The target is a fungal DUF423-domain-containing protein, possibly a single domain of it: MDRETFWKIGASYGAAAVALGAFGAHGLKRHINDPARIANWNTAAHYQLIHAVVVLVAGDHPVAASLLTAGMTMFSGSIYALTLDPARFRFMGPITPLGGLLMIAGWVTLAFSKSGNATRAMRL

The starting binder is a nanobody (VHH) of 122 residues: DVQLVESGGGSVQAGGSLRLSCAASGRGFRILAMAWFRQAPGKEREFVVAIVLPNGLTSYADSVKGRFTISVDNAKDTVYLQMNSLKPEDTAVYYCAAIALDDDTDVAYFYWGLGTQVTVSS

In silico complex, binder last:
């Protein structure tokens, strides 16, 4: 994927995260009484929004952007599904920690990457 | 496409060890992460361990922490799962999984292996 594709993914995932967060705050209680499941949904939407912003601006770091995109899709997507219908989507339970690992790896990849040109000259 | 082939499964007495292998093959892909999952009869598939290949970050399920170790042989495109101090509750089909990037698009894809049986006798 190029920079423009990650920009569009980040923007689209951000818009979806705001909508999903609004649903978690206002609509989800009509379907679910368990406060822990509602809290999980809100965490998923919050993480999705944060990581969408990173993907939006990470076009020069395609490995990191791919890790963050796959990770937040798996992490937040599995939590949304498990919150809505835990019996139907119980097979997604193991996907959540793998998604979390990919998000962490995306951040670590950025941490070891050049943000600009200032640190590229350092030899180790 | 990436193909994953597991090997090294078998039967062992409780307290024993086994080493599983997962060989990844394919053209035009970079492997980002590899993971092991397991499925005991009548149960849902569960996460065991994963490794992120660019930076070596690992995560283990609590039930296997300290007993299982994941490692990578980059020269052979192979991931290993060393399973020590095996217990009867470790009996399952073990599946390798991979997340791979297409070299042209940087789109990530998720792949499953066929599985290898591990049986631990009490």
């Amino acid at each position: 994927m190029d920079r423009e594709t990650f920009w569009k993914i980040g923007a689209s995932y951000g818009a979806a995260a705001v909508a999903l967060g609004a649903f978690g705050a206002h609509g989800l209680k009509r379907h679910i009484n368990d406060p822990a499941r509602i809290a999980n949904w809100n965490t998923a939407a919050h993480y999705q929004l944060i990581h969408a912003v990173v993907v939006l601006v990470a076009g020069d770091h395609p490995v990191a952007a791919s890790l963050l995109t796959a990770g937040m899709t798996m992490f937040s997507g599995s939590i949304y599904a498990l919150t809505l219908d835990p019996a139907r989507f119980r097979f997604m339970g193991p996907i959540t920690p793998l998604g979390g690992l990919l998000m962490i790896a995306g951040w670590v990849t950025l941490a070891f990457s050049k943000s600009g040109n200032a640190t590229r000259a350092m030899r180790l | 496409d990436v193909q994953l082939v597991e090997s090294g499964g078998g039967s062992v007495q409780a307290g024993g060890s086994l080493r599983l292998s997962c060989a990844a093959s394919g053209r035009g892909f970079r492997i980002l992460a590899m993971a092991w999952f397991r499925q005991a009869p009548g149960k849902e598939r569960e996460f065991v361990v994963a490794i992120v290949l660019p930076n070596g970050l690992t995560s283990y399920a609590d039930s296997v922490k300290g007993r299982f170790t994941i490692s990578v042989d980059n020269a052979k495109d192979t991931v290993y799962l060393q399973m020590n101090s095996l217990k009867p509750e470790d009996t399952a089909v073990y599946y390798c999984a991979a997340i791979a990037l297409d070299d042209d698009t940087d789109v990530a894809y998720f792949y499953w292996g066929l599985g290898t049986q591990v049986t631990v006798s009490s």

The site is a largely nonpolar, helical surface of the target, including L67, I95, L98, L101 and A105, bordered by polar residues and the tail at A121 to L124. Numbering is sequential along each chain, with no antibody scheme. All structures and binding effects here are computed, and none is an experimental finding. Each round tests substitutions on the incumbent, the best design so far.

Does P54V, in the binder's CDR2, strengthen, weaken or preserve predicted binding? It strengthens it greatly, and the variant becomes the incumbent. The starting design has no reliable placement on the target, whereas this one docks with V54 lightly touching the target's V63, L67 and T109. Such light contact hardly explains so large a gain. Removing proline's backbone constraint may let the loop settle, while valine keeps the position nonpolar.

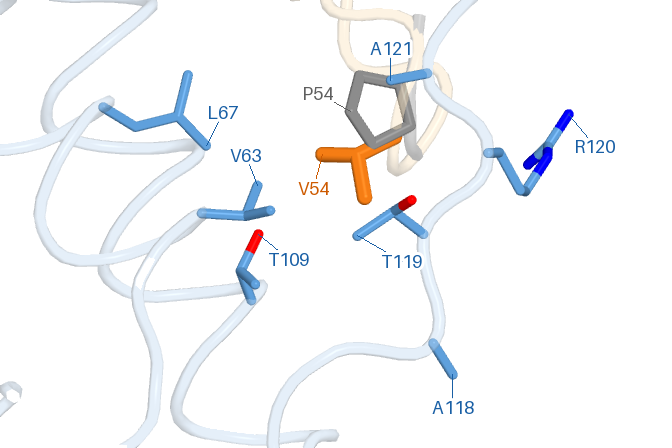
P54V is shown near the target's V63, L67 and T109, with the old side chain gray, the new one orange and target residues blue. Throughout, dashed lines are the polar contacts of just the one model drawn; some don't hold up in repeat predictions, and the text doesn't count them.

Is the nanobody a worse binder than the incumbent after R30T in CDR1? Yes, it is predicted to bind far worse, so R30 stays. The arginine only grazes the target's V63, yet with threonine the model finds no convincing pose. The lost contact seems too small to account for this.

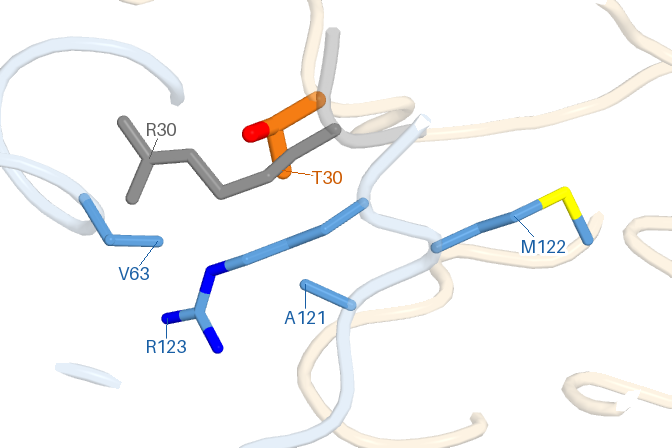
R30T is shown with the target's V63, A121, M122 and R123.

How does V54D compare with the incumbent? It probably underperforms by a wide margin, and valine is kept. V54 brushes the target's V63, L67 and T109, while the aspartate variant has no dependable pose. A carboxylate is costly to remove from water, and this mostly nonpolar patch likely offers little in return.

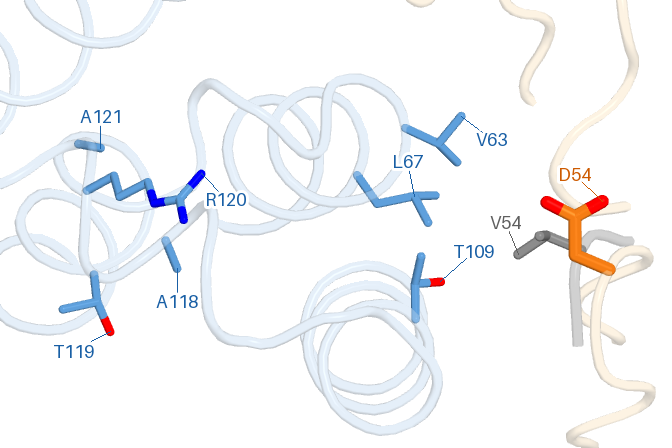
V54D is shown with the target's V63, L67 and T109.

What is the best estimate of how F110M, in CDR3, affects binding? It strengthens binding, by this estimate, and is carried forward. F110 rests against the target's I95 and L98. M110 keeps only I95, but the binder's framework residue F37 now reaches I95 too. A flexible methionine may leave its neighbors more room than a rigid ring does.

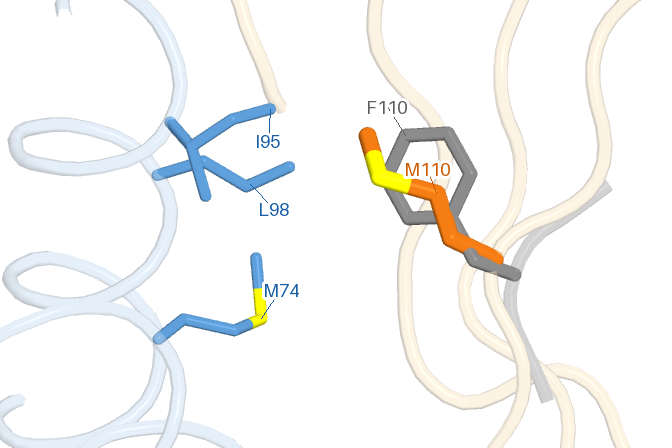
F110M is shown with the target's M74, I95 and L98.

Does N55M in CDR2 leave the nanobody a worse binder? Yes, far worse in the prediction, and it is discarded. N55 hydrogen bonds to the target's T109 and to the backbone of its A105. Methionine cannot replace those bonds, and the variant has no trustworthy pose. The asparagine plausibly fixes the loop's position along this helix.

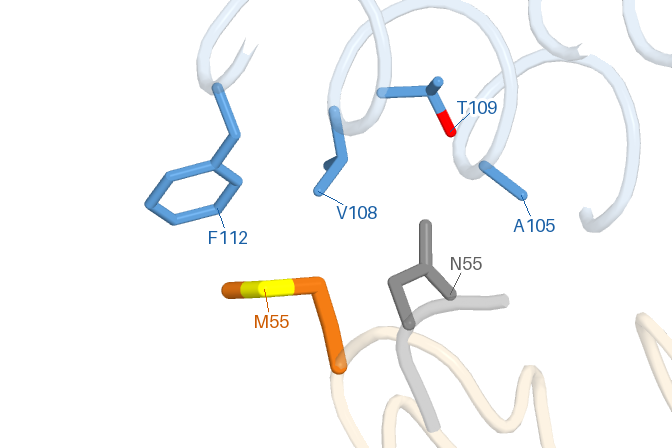
N55M is shown with the target's A105, V108, T109 and F112.

How does the nanobody fare with I51V, also in CDR2? It probably matches the incumbent, which keeps I51. Either side chain makes only glancing contact with the target's L101, so the methyl group removed seems to do little at the interface.

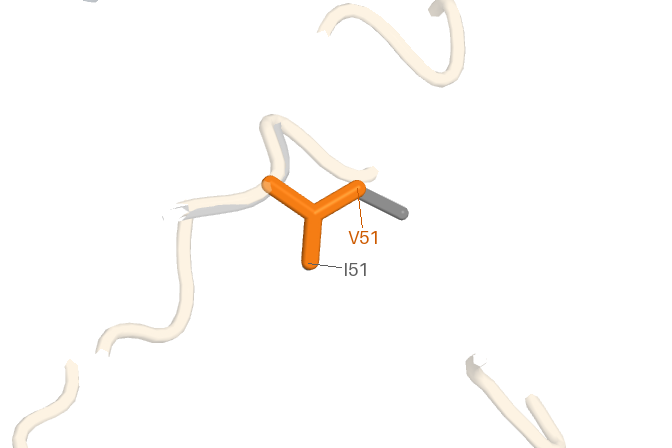
I51V is shown with no target residue close enough to be drawn.

Now that M110 is in place, does R30T strengthen, weaken or preserve binding? It weakens it, by this estimate, and is not adopted. This time the complex keeps a pose. The light touch of R30 on the target's V63 gives way to equally light touches of T30 on A121, M122 and R123, and the binder's D77 settles against the target's L124. These tail contacts apparently do not compensate, though the reason for the loss is unclear.

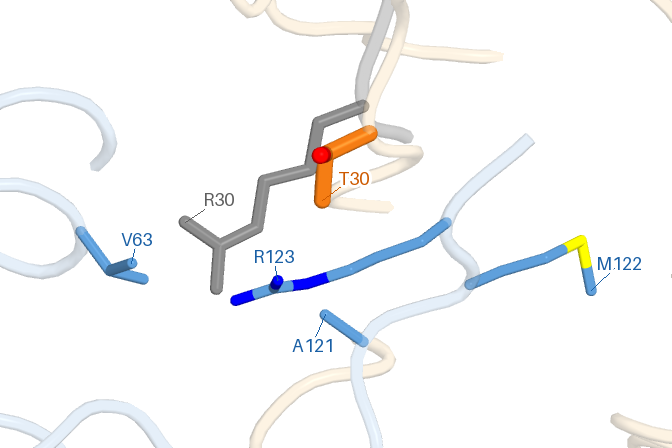
R30T is shown beside the target's V63 and its tail residues A121 to R123.

Is the binder worse after L32I in CDR1? Yes, it is expected to bind much worse, and L32 remains. Both isomers lie against the target's L67, but contacts shift elsewhere. The binder's M34 and D77 gain the target's M122 and L124, respectively, and its T105 forms a backbone hydrogen bond with the target's M1. Meanwhile, binder F47 loses target L98 and binder V54 loses target V63. Isoleucine branches closer to the backbone, which may nudge the nanobody off its helical contacts.

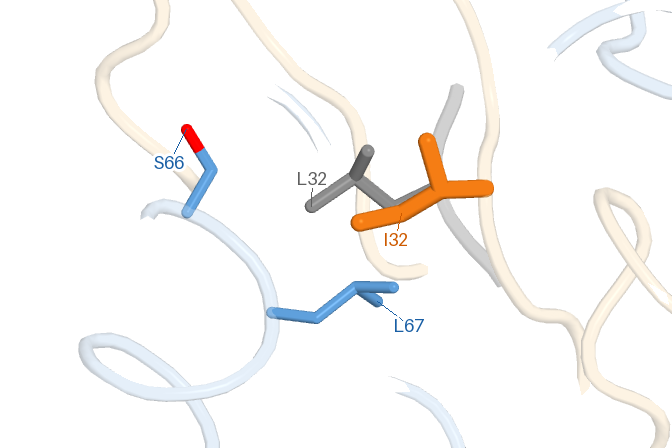
L32I is shown with the target's S66 and L67.

How does L32I combined with L57D, in CDR2, compare with the incumbent? It probably underperforms it badly, and neither substitution is kept. In the incumbent, L32 meets the target's L67, and L57 lies across its I104, A105 and V108. The variant has no credible pose. Aspartate looks ill suited to that greasy patch, but L32I is already very damaging alone, so the share due to L57D is unknown.

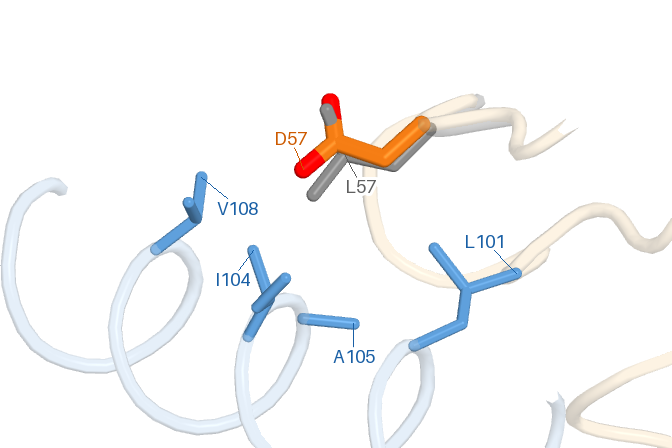
L57D is shown with the target's L101, I104, A105 and V108, with the variant laid onto the earlier design's pose.

Would A50V in CDR2 strengthen, weaken or preserve binding? It weakens it sharply, by this estimate, so alanine stays. A50 just reaches the target's L98 and L101, and with valine the model cannot place the binder reliably. There may be no space for two extra methyl groups, either against the target or within the nanobody.

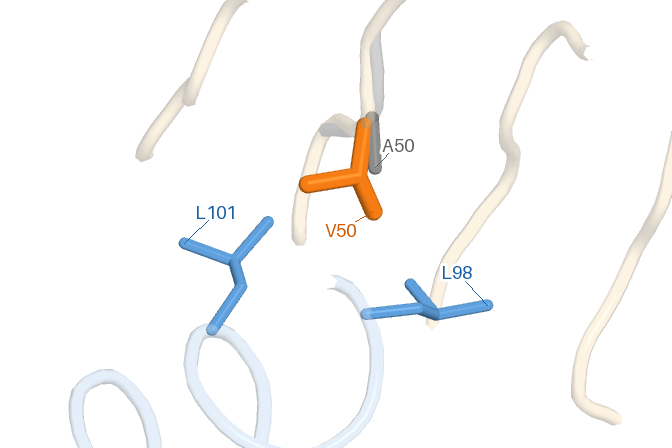
A50V is shown with the target's L98 and L101, with the variant laid onto the earlier design's pose.

Do L101R and D106S together, both in CDR3, make a worse binder? No, it is predicted to bind better, and this becomes the incumbent. Before, the binder's L101 leans on the target's S66, and D106 lies against the target's M1 and hydrogen bonds to its backbone. After, R101 forms a salt bridge with the target's D2 and a hydrogen bond with S66, while S106 hydrogen bonds to D2. The binder's R30 and L32 also gain packing on the target's V63 and S66, respectively. Adding a positive charge and removing a negative one both plausibly suit this acidic edge, but neither substitution is tested alone.

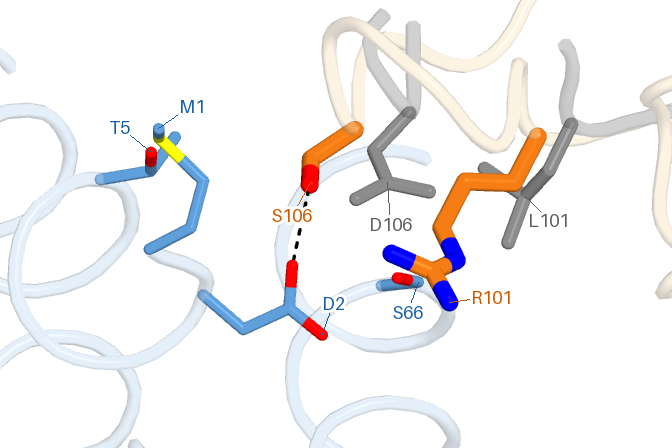
L101R and D106S are shown with the target's M1, D2, T5 and S66.

How do I99V and R101S, both in CDR3, affect the comparison? The variant probably matches the incumbent, which is retained. V99 keeps the contacts of I99 with the target's M74 and L102 but loses L98. S101 gives up the salt bridge to D2 and the hydrogen bond to S66, which it now only skims. Binder S106 also loses its bond to D2, and binder L32 leaves L67, while binder M110 and W112 pick up the target's L98 and I95, respectively. The new packing may offset the losses, and the salt bridge appears dispensable in this combination.

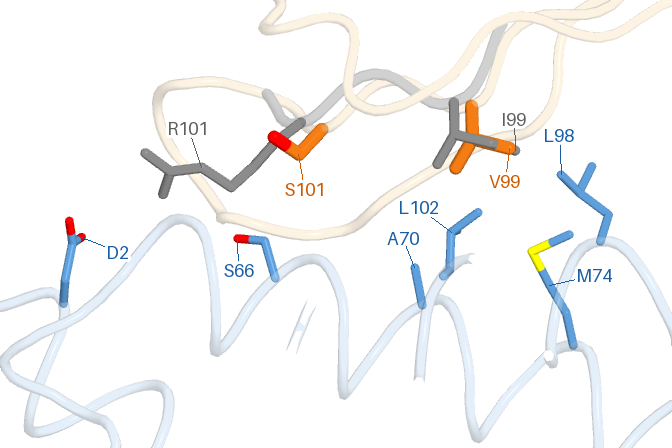
I99V and R101S are shown with the target's D2, S66, M74, L98 and L102.

With R101 and S106 present, what is the estimate for R30T? It preserves predicted binding, and the incumbent is unchanged. R30 here sits against the target's V63 but also near the like charge of R123. T30 instead grazes A121, M122 and R123, while the binder's F29 makes a backbone hydrogen bond with the target's L124 and its D77 meets M122. Relief of repulsion may balance the lost packing, or the improved interface may simply depend less on R30.

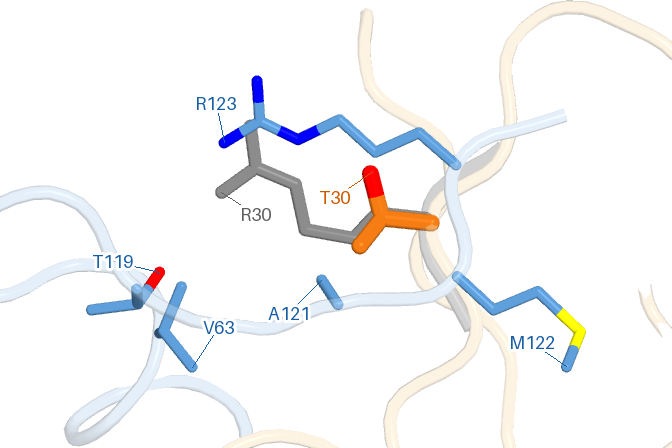
R30T is shown with the target's V63, T119 and A121 to R123.

Is the nanobody a worse binder with I31V in CDR1? No, it is modelled to bind about the same, and I31 stays. Isoleucine rests on the target's L124, whereas the shorter valine has no lasting contact. A chain end is often mobile, so packing there may be worth little.

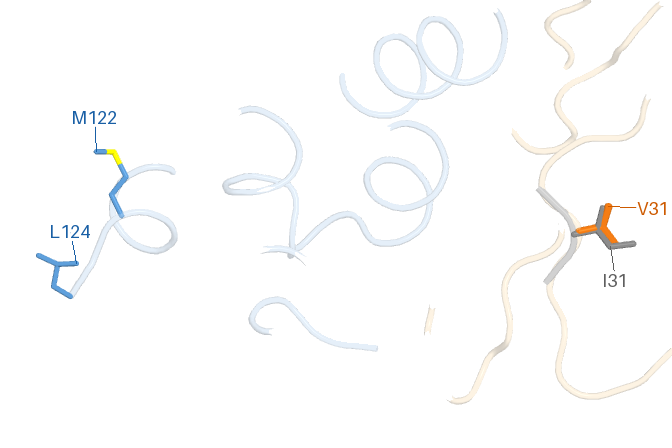
I31V is shown with the target's M122 and L124.

How does A35I in CDR1 compare with the incumbent? It probably underperforms, and is set aside. Alanine and isoleucine both contact the target's L98, and the binder's R101 gains packing on S66. However, the binder's F37 loses the target's P94, I95 and L98. The larger side chain likely props the surfaces apart.

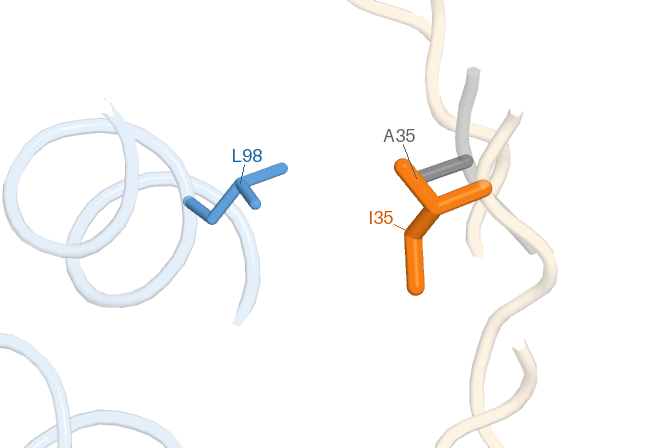
A35I is shown with the target's L98.

The best design overall carries P54V, L101R, D106S and F110M. It is predicted to bind far better than the start, with a confidently modelled interface: DVQLVESGGGSVQAGGSLRLSCAASGRGFRILAMAWFRQAPGKEREFVVAIVLVNGLTSYADSVKGRFTISVDNAKDTVYLQMNSLKPEDTAVYYCAAIARDDDTSVAYMYWGLGTQVTVSS

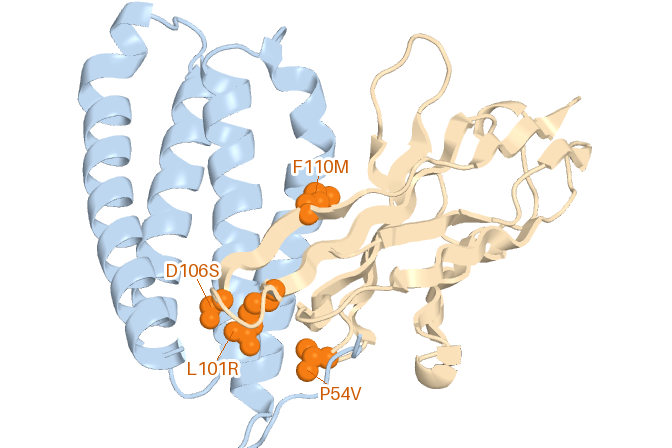
The final complex is shown with the target pale blue, the binder pale orange and the side chains that differ from the start as orange spheres.

What does this target want from a binder? The predictions favor closely fitted nonpolar side chains over its helices. The binder's F37, F47, I99 and M110 share the patch around target P94, I95, L98 and L102, with methionine preferred to phenylalanine at 110. Binder L32, V52 and V54 cover the area around target V63 and L67, and L57 covers I104, A105 and V108. The aromatic framework residues and V52 are supported by contacts alone, since no round changes them.

Polar groups are favored where they have partners: binder N55 at target A105 and T109, and R101 with S106 near target D2, although that salt bridge appears replaceable. Binder E44 also pairs with target R90, but its value is untested.

The predictions disfavor extra bulk at binder positions 35 and 50, isoleucine at 32, proline or aspartate at 54, and methionine at 55. Valine is tolerated at 31 and 51, while the cost of threonine at 30 depends on the rest of the design. New contacts with the target's tail bring no predicted gain in these rounds, so keeping the fit against the helices appears to matter more.